The target is an SHSP domain-containing protein from Acidobacteriota.

Target sequence (residues written without a prefix): MAFARWDPIRDLLAIQQRLAQFAPGPTGWVPPVDLHETAEQYILIAEVPGLQRDDLEIRLHDGHLVLSGVRREPPVACEQYHRIERGHGSFSRTFHLPLPVDADRIVADLRDGVLTISCPKSDSVSRRIQVK

Starting antibody Fv (heavy chain H: and light chain L:, each numbered sequentially): VH: DVQLQESGPSLVKPSQTLSLTCSVTGDSITRGYWSWIRKFPGNRLEYMGYVNYYGGTSYNPSLKSRISITRDTSKNQYYLDLNSVTTEDTATYYCANTLNGYWGQGTLVTVSA VL: DIVLTQSPATLSVTPGNSVSLSCRASQSVLIVLHWYQQKSHESPRLLIKYADALMSGIPSRFSGSGSGTDFTLSINSVETEDFGMYFCQQSNPYGTTFGGGTKLEIK

All structures and binding effects described here are computed predictions rather than measurements.

## Mutant 1

Q: Assume L:I31Y is introduced into the starting design. Is binding predicted to drop?

A: Yes, it is predicted to drop. In CDR-L1, L:I31 rests against target R105 and V107. With tyrosine there, the complex cannot be modelled reliably. The larger ring may not fit these surroundings, but no contacts confirm this. The starting design remains the running best.

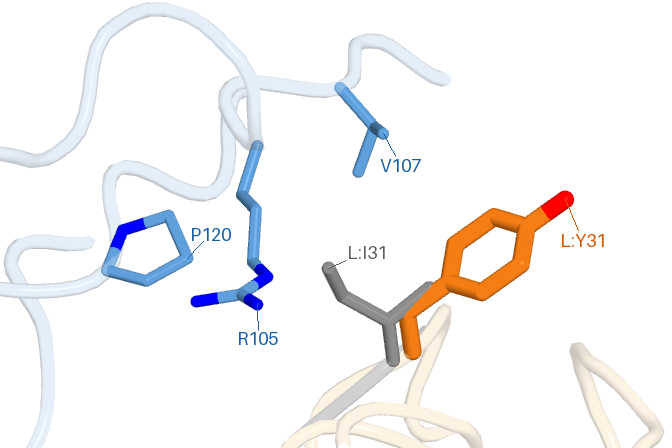
L:I31Y near target R105, V107 and P120, with the old side chain gray, the new one orange and target residues blue. Only one of the repeated predictions is pictured each time, with dashes for its possible hydrogen bonds; the discussion ignores those that don't recur across predictions.

## Mutant 2

Q: How does H:Y33V affect this binder compared with the running best?

A: It probably underperforms the running best. In CDR-H1, H:Y33 lies along target E37, T38 and A39, hydrogen bonding to E37 and the T38 backbone. The mutant has no dependable model, but valine lacks both the reach and the hydroxyl, which plausibly explains the loss. Tyrosine stays.

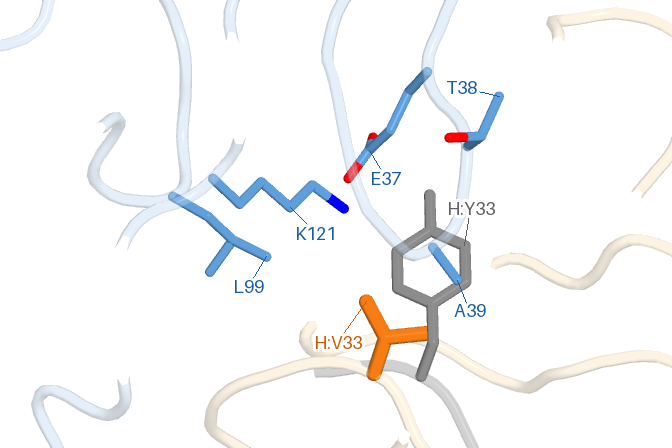
H:Y33V beside target E37, T38 and A39.

## Mutant 3

Q: Relative to the running best, is H:L99Y predicted to be a tighter or a looser binder?

A: Tighter, by prediction. Leucine at this CDR-H3 position touches only target E40. Tyrosine keeps that contact, leans on K121 and hydrogen bonds to the backbone of K121, S122 and D123. A longer side chain with a polar tip seems to suit the exposed backbone of this loop. The mutant becomes the running best.

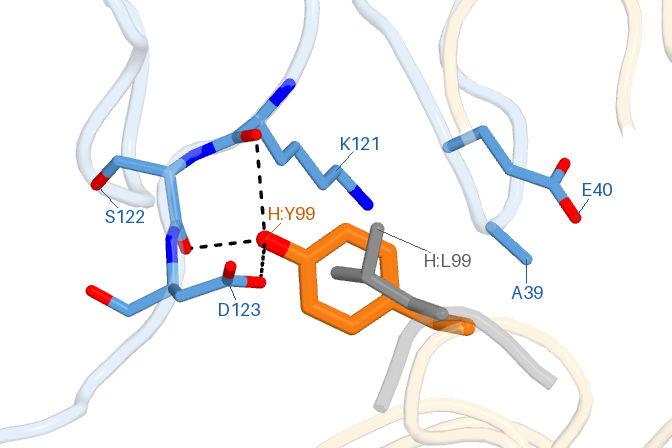
H:L99Y with target E40, K121, S122 and D123.

## Mutant 4

Q: With H:Y99 in place, is this a worse binder after L:I31Y than the running best is?

A: Yes, it is predicted to bind far worse. Again the isoleucine that meets target R105 and V107 is removed, and again no trustworthy binding arrangement emerges. The improved heavy chain evidently does not rescue this change, and it is dropped.

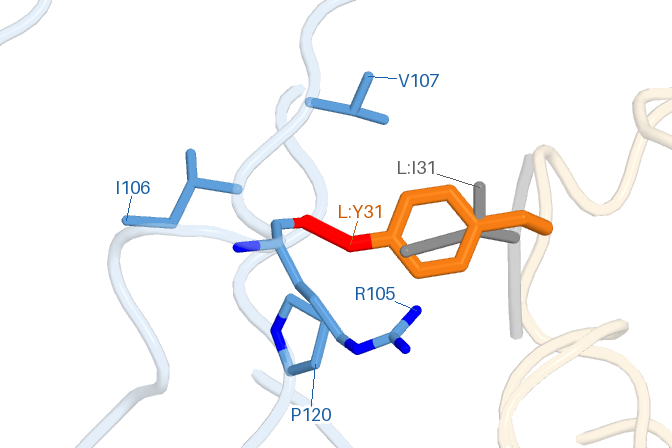
L:I31Y near target R105, I106, V107 and P120.

## Mutant 5

Q: Should L:Q89Y be considered a gain-of-binding mutant?

A: Yes, it is predicted to gain binding. In CDR-L3, L:Q89 only grazes target E40, whereas tyrosine presses against it and forms a hydrogen bond. The rigid ring likely delivers a donor to a carboxylate that glutamine can hardly reach. L:Q89Y joins H:L99Y in the running best.

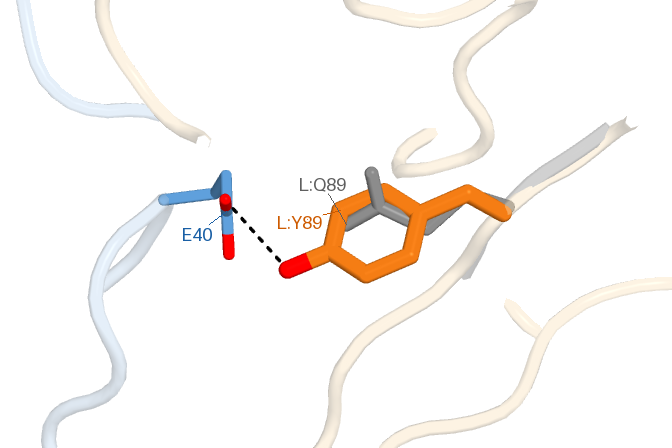
L:Q89Y next to target E40.

## Mutant 6

Q: Assume L:V32F is introduced. Is binding predicted to drop?

A: Yes, it is predicted to drop sharply. In CDR-L1, L:V32 touches target Q41. Phenylalanine keeps that contact and adds S118 and P120, but nearby L:L30 loses its contact with target D109. The ring may shift the loop in this setting, though the contacts do not fully explain so large a loss. The change is set aside.

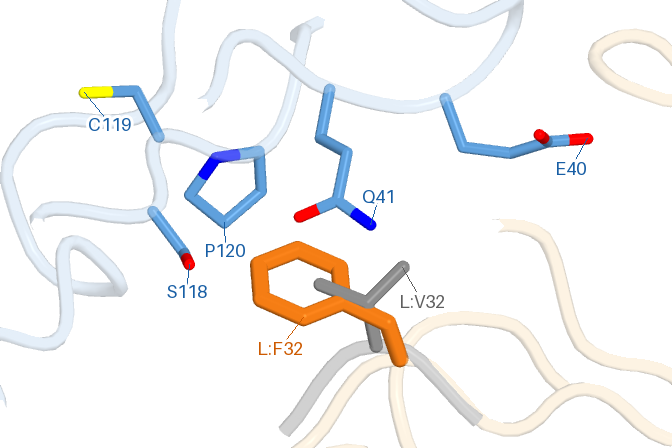
L:V32F with target Q41, S118, C119 and P120.

## Mutant 7

Q: How does H:Y50N/L:Y50N/L:A53E/L:Y89K compare with the running best?

A: It probably underperforms by a wide margin. In CDR-H2, H:Y50N gives up a marginal contact with target E37. In CDR-L2, L:Y50N loses hydrogen bonds to the E40 and K121 backbone and packing against E40 and R105, leaving contact with P120 and a bond from its own backbone to R105.

In the same loop, L:A53E places a negative charge near target D102 and D123, which likely repel it. L:Y89K trades its hydrogen bond and packing at E40 for a salt bridge. No single change can be blamed, and none is kept.

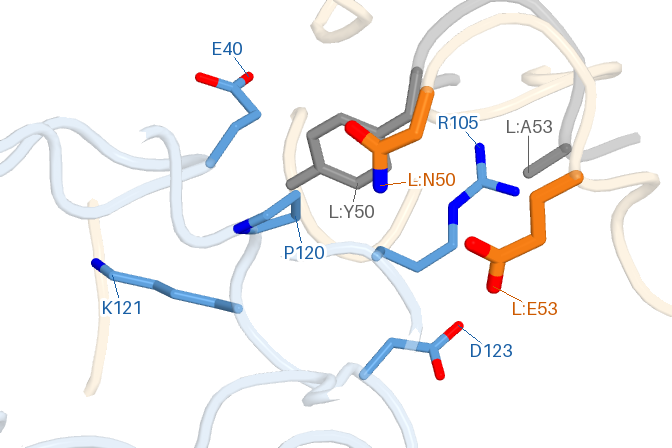
L:Y50N/L:A53E among target E40, R105, P120, K121 and D123.

## Mutant 8

Q: Relative to the running best, is L:L30F/L:I31Y/L:V32F/L:P93I expected to bind more tightly or more loosely?

A: It is expected to bind more tightly. In CDR-L1, L:F30 keeps leucine's contacts with target V107 and D109 and adds T116. L:Y31 covers R105 and V107 as isoleucine does, and also hydrogen bonds to the R105 backbone. L:F32 extends from Q41 across S118, C119 and P120. In CDR-L3, L:I93 retains H36 and I43 and exchanges T38 for I45. Elsewhere, H:Y99 gains packing with A39 and L:S91 with T38, while L:Y50 loses its packing with R105.

The larger side chains appear to cover the target's strands more fully. Since L:I31Y and L:V32F each hurt alone, their fit probably depends on the accompanying changes, and the credit belongs to the set. All four enter the running best.

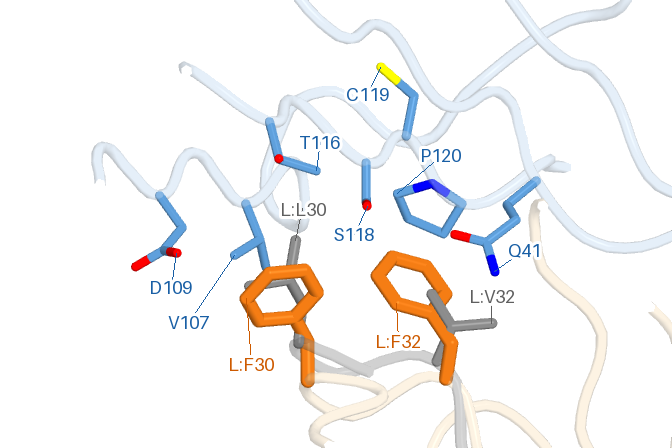
L:L30F/L:V32F against target Q41, V107, D109, T116, S118, C119 and P120.

## Mutant 9

Q: Is this a worse binder after L:Y50V than the running best is?

A: Yes, its computed binding is much worse. L:Y50 sits against target E40 and P120 and hydrogen bonds to the backbone of E40 and K121, linking two target loops. Valine presumably cannot span them, although the mutant's placement is too uncertain to show this. Tyrosine is retained.

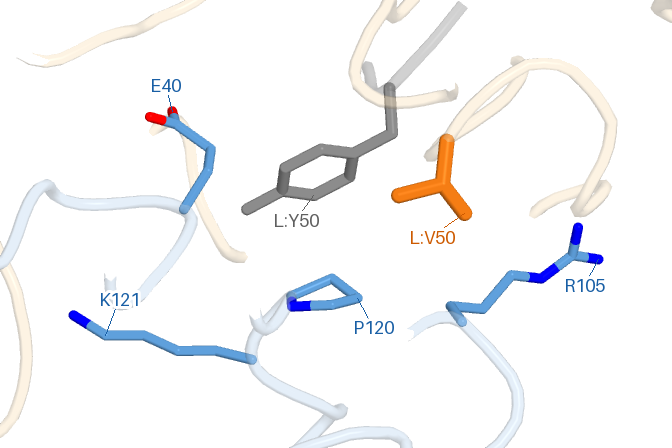
L:Y50V with target E40, R105, P120 and K121.

## Mutant 10

Q: Should L:H34R be considered a gain-of-binding mutant?

A: No, a large loss of binding is predicted. In CDR-L1, L:H34 lies against target E40, and arginine adds a salt bridge to that contact. However, H:Y99 loses its packing with E40, L:Y50 its bond to the E40 backbone, and L:F32 its contact with C119, although L:Y50 regains packing with R105. The long side chain seems to disturb an already crowded site. Histidine stays.

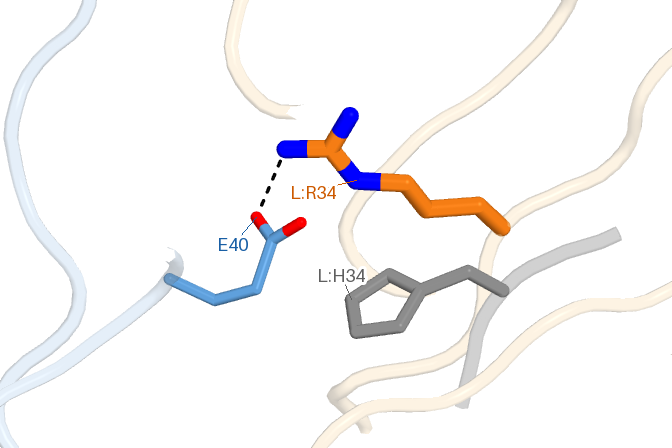
L:H34R beside target E40.

## Mutant 11

Q: Assume L:S91E is introduced. Is binding predicted to drop?

A: Yes, a steep drop is predicted. In CDR-L3, L:S91 hydrogen bonds to target T38 and E40, and through its backbone to Q41. The mutant yields no reliable structure, but a likely cause is that glutamate forces extra bulk and a like charge next to E40. Serine is kept.

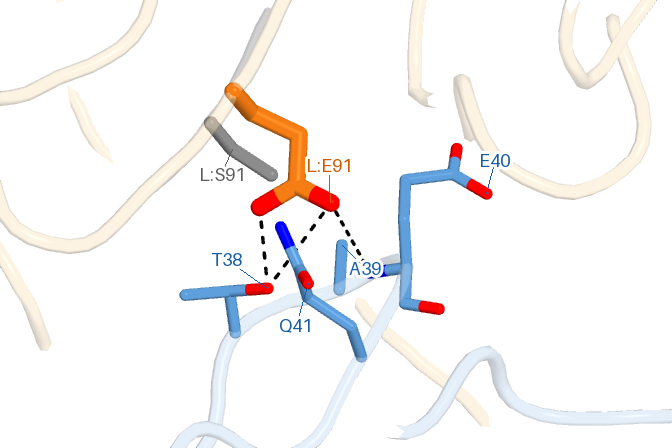
L:S91E near target T38, A39, E40 and Q41.

## Mutant 12

Q: How does L:F32L affect this binder compared with the running best?

A: It probably falls far short. L:F32 spreads over target Q41, S118, C119 and P120, while leucine leaves the binding arrangement unresolved. With its present neighbours, this position may need a flat ring, even though valine is preferred to phenylalanine in the original loop. The running best is unchanged.

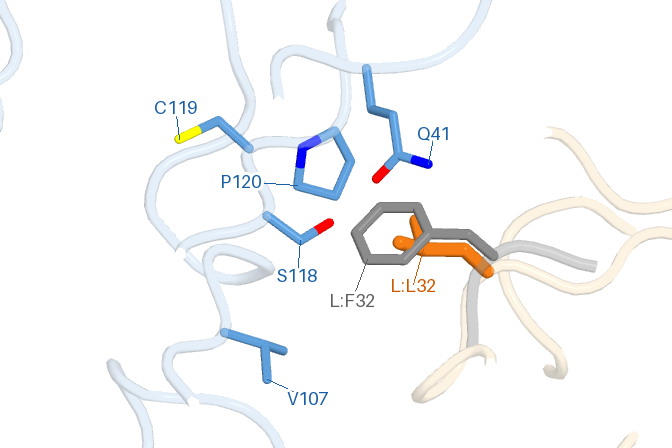
L:F32L with target Q41, S118, C119 and P120.

## Mutant 13

Q: Relative to the running best, is the reversion L:Y89Q a tighter or a looser binder?

A: Much looser, as modelled. Glutamine gives up tyrosine's hydrogen bond and packing at target E40, scarcely reaching it, and L:S91 loses its bond to T38. This agrees with mutant 5 and suggests that tyrosine still matters after the nearby loops have changed. L:Y89 stays.

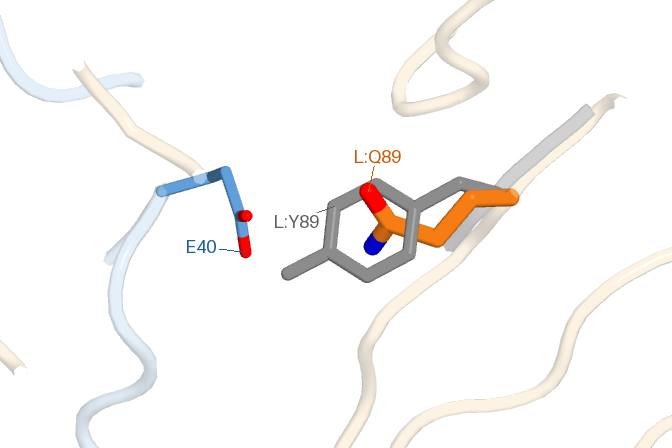
L:Y89Q next to target E40.

## Mutant 14

Q: Is this a worse binder after L:Y31D than the running best is?

A: Yes, it is expected to bind far worse. L:Y31 covers target R105 and V107 and bonds to the R105 backbone. Aspartate merely brushes V107 and forms no salt bridge with R105, while L:Y50 loses its packing with E40. This spot appears to reward nonpolar coverage more than an opposite charge. The change is discarded.

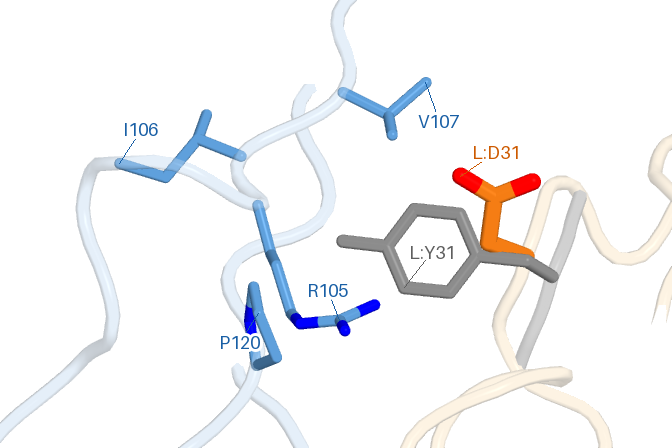
L:Y31D near target R105, I106 and V107.

## Mutant 15

Q: Should H:Y33K be considered a gain-of-binding mutant?

A: No, it is predicted to lose a great deal of binding. H:Y33 hydrogen bonds to target E37 and lies along E37, T38 and A39. Lysine could in principle pair with E37, yet no convincing complex results. Together with H:Y33V, this suggests that neither a positive charge nor a small nonpolar group replaces the ring and its hydroxyl. Tyrosine remains.

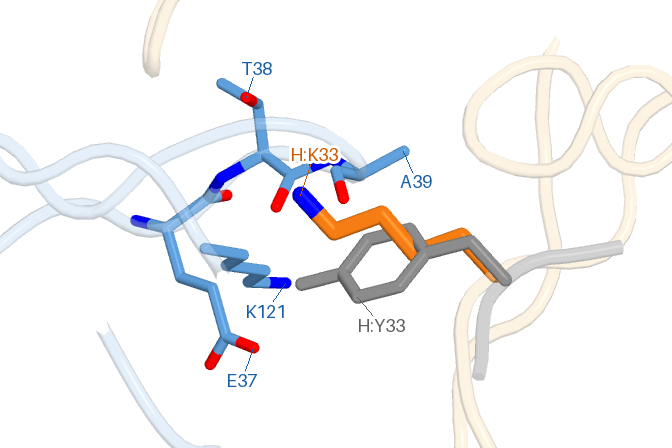
H:Y33K, laid onto the earlier design's pose, with target E37, T38, A39 and K121.

## Mutant 16

Q: Assume L:N92Q is introduced. Is binding predicted to drop?

A: Yes, it is predicted to drop. In CDR-L3, L:N92 skims target H36, T38, Q41 and I43, and glutamine skims all but H36. Farther away, H:Y33 gains contacts with target L99 and K121, including a hydrogen bond to K121, while H:Y53 loses its bond to E37 and L:F32 its contact with C119. These mixed shifts do not clearly explain the result. Asparagine is kept.

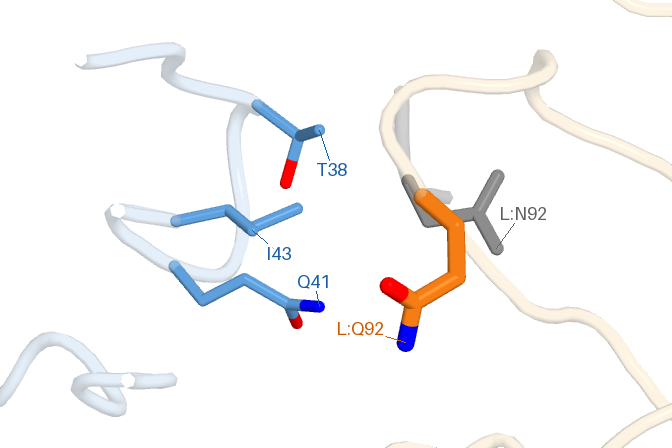
L:N92Q beside target T38, Q41 and I43.

## What this target wants

The best design overall is mutant 8, carrying H:L99Y/L:L30F/L:I31Y/L:V32F/L:Q89Y/L:P93I. It is predicted to bind far better than the starting design, with moderate confidence in the modelled interface.

Final sequence: VH: DVQLQESGPSLVKPSQTLSLTCSVTGDSITRGYWSWIRKFPGNRLEYMGYVNYYGGTSYNPSLKSRISITRDTSKNQYYLDLNSVTTEDTATYYCANTYNGYWGQGTLVTVSA VL: DIVLTQSPATLSVTPGNSVSLSCRASQSVFYFLHWYQQKSHESPRLLIKYADALMSGIPSRFSGSGSGTDFTLSINSVETEDFGMYFCYQSNIYGTTFGGGTKLEIK

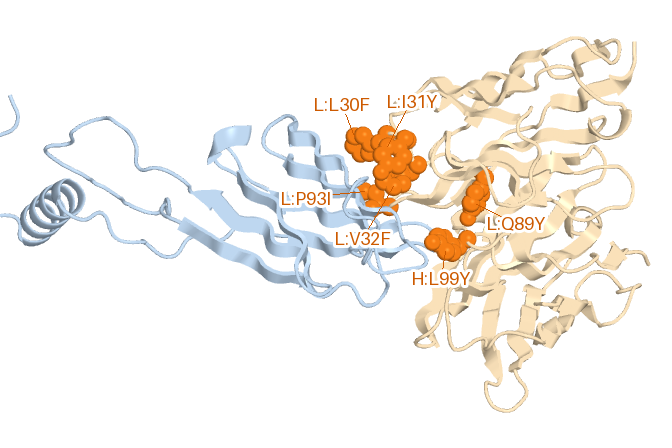
The whole final complex, with the target pale blue, the binder pale orange and side chains that differ from the start as orange spheres.

The predictions favor tyrosines around the target's acidic E37 and E40, where a ring can pack while its hydroxyl forms hydrogen bonds. H:Y33 engages E37, L:Y89 engages E40, and H:Y99 and L:Y50 connect E40 with the backbone at K121. Beside E40, the compact L:S91 and L:H34 fare better than the longer, charged replacements tried. The model also pairs H:Y53 with E37, H:T98 with E40 and L:D52 with R105, though these positions are never varied.

Across the target's strands, the predictions favor aromatic and nonpolar side chains introduced together: L:F30, L:Y31, L:F32 and L:I93. They disfavor adding the ring at L:31 or L:32 alone, shrinking the interface aromatics and lengthening L:N92. They also weigh against placing acids near the target's acids, or sacrificing a close fit for an opposite charge, even when a salt bridge forms.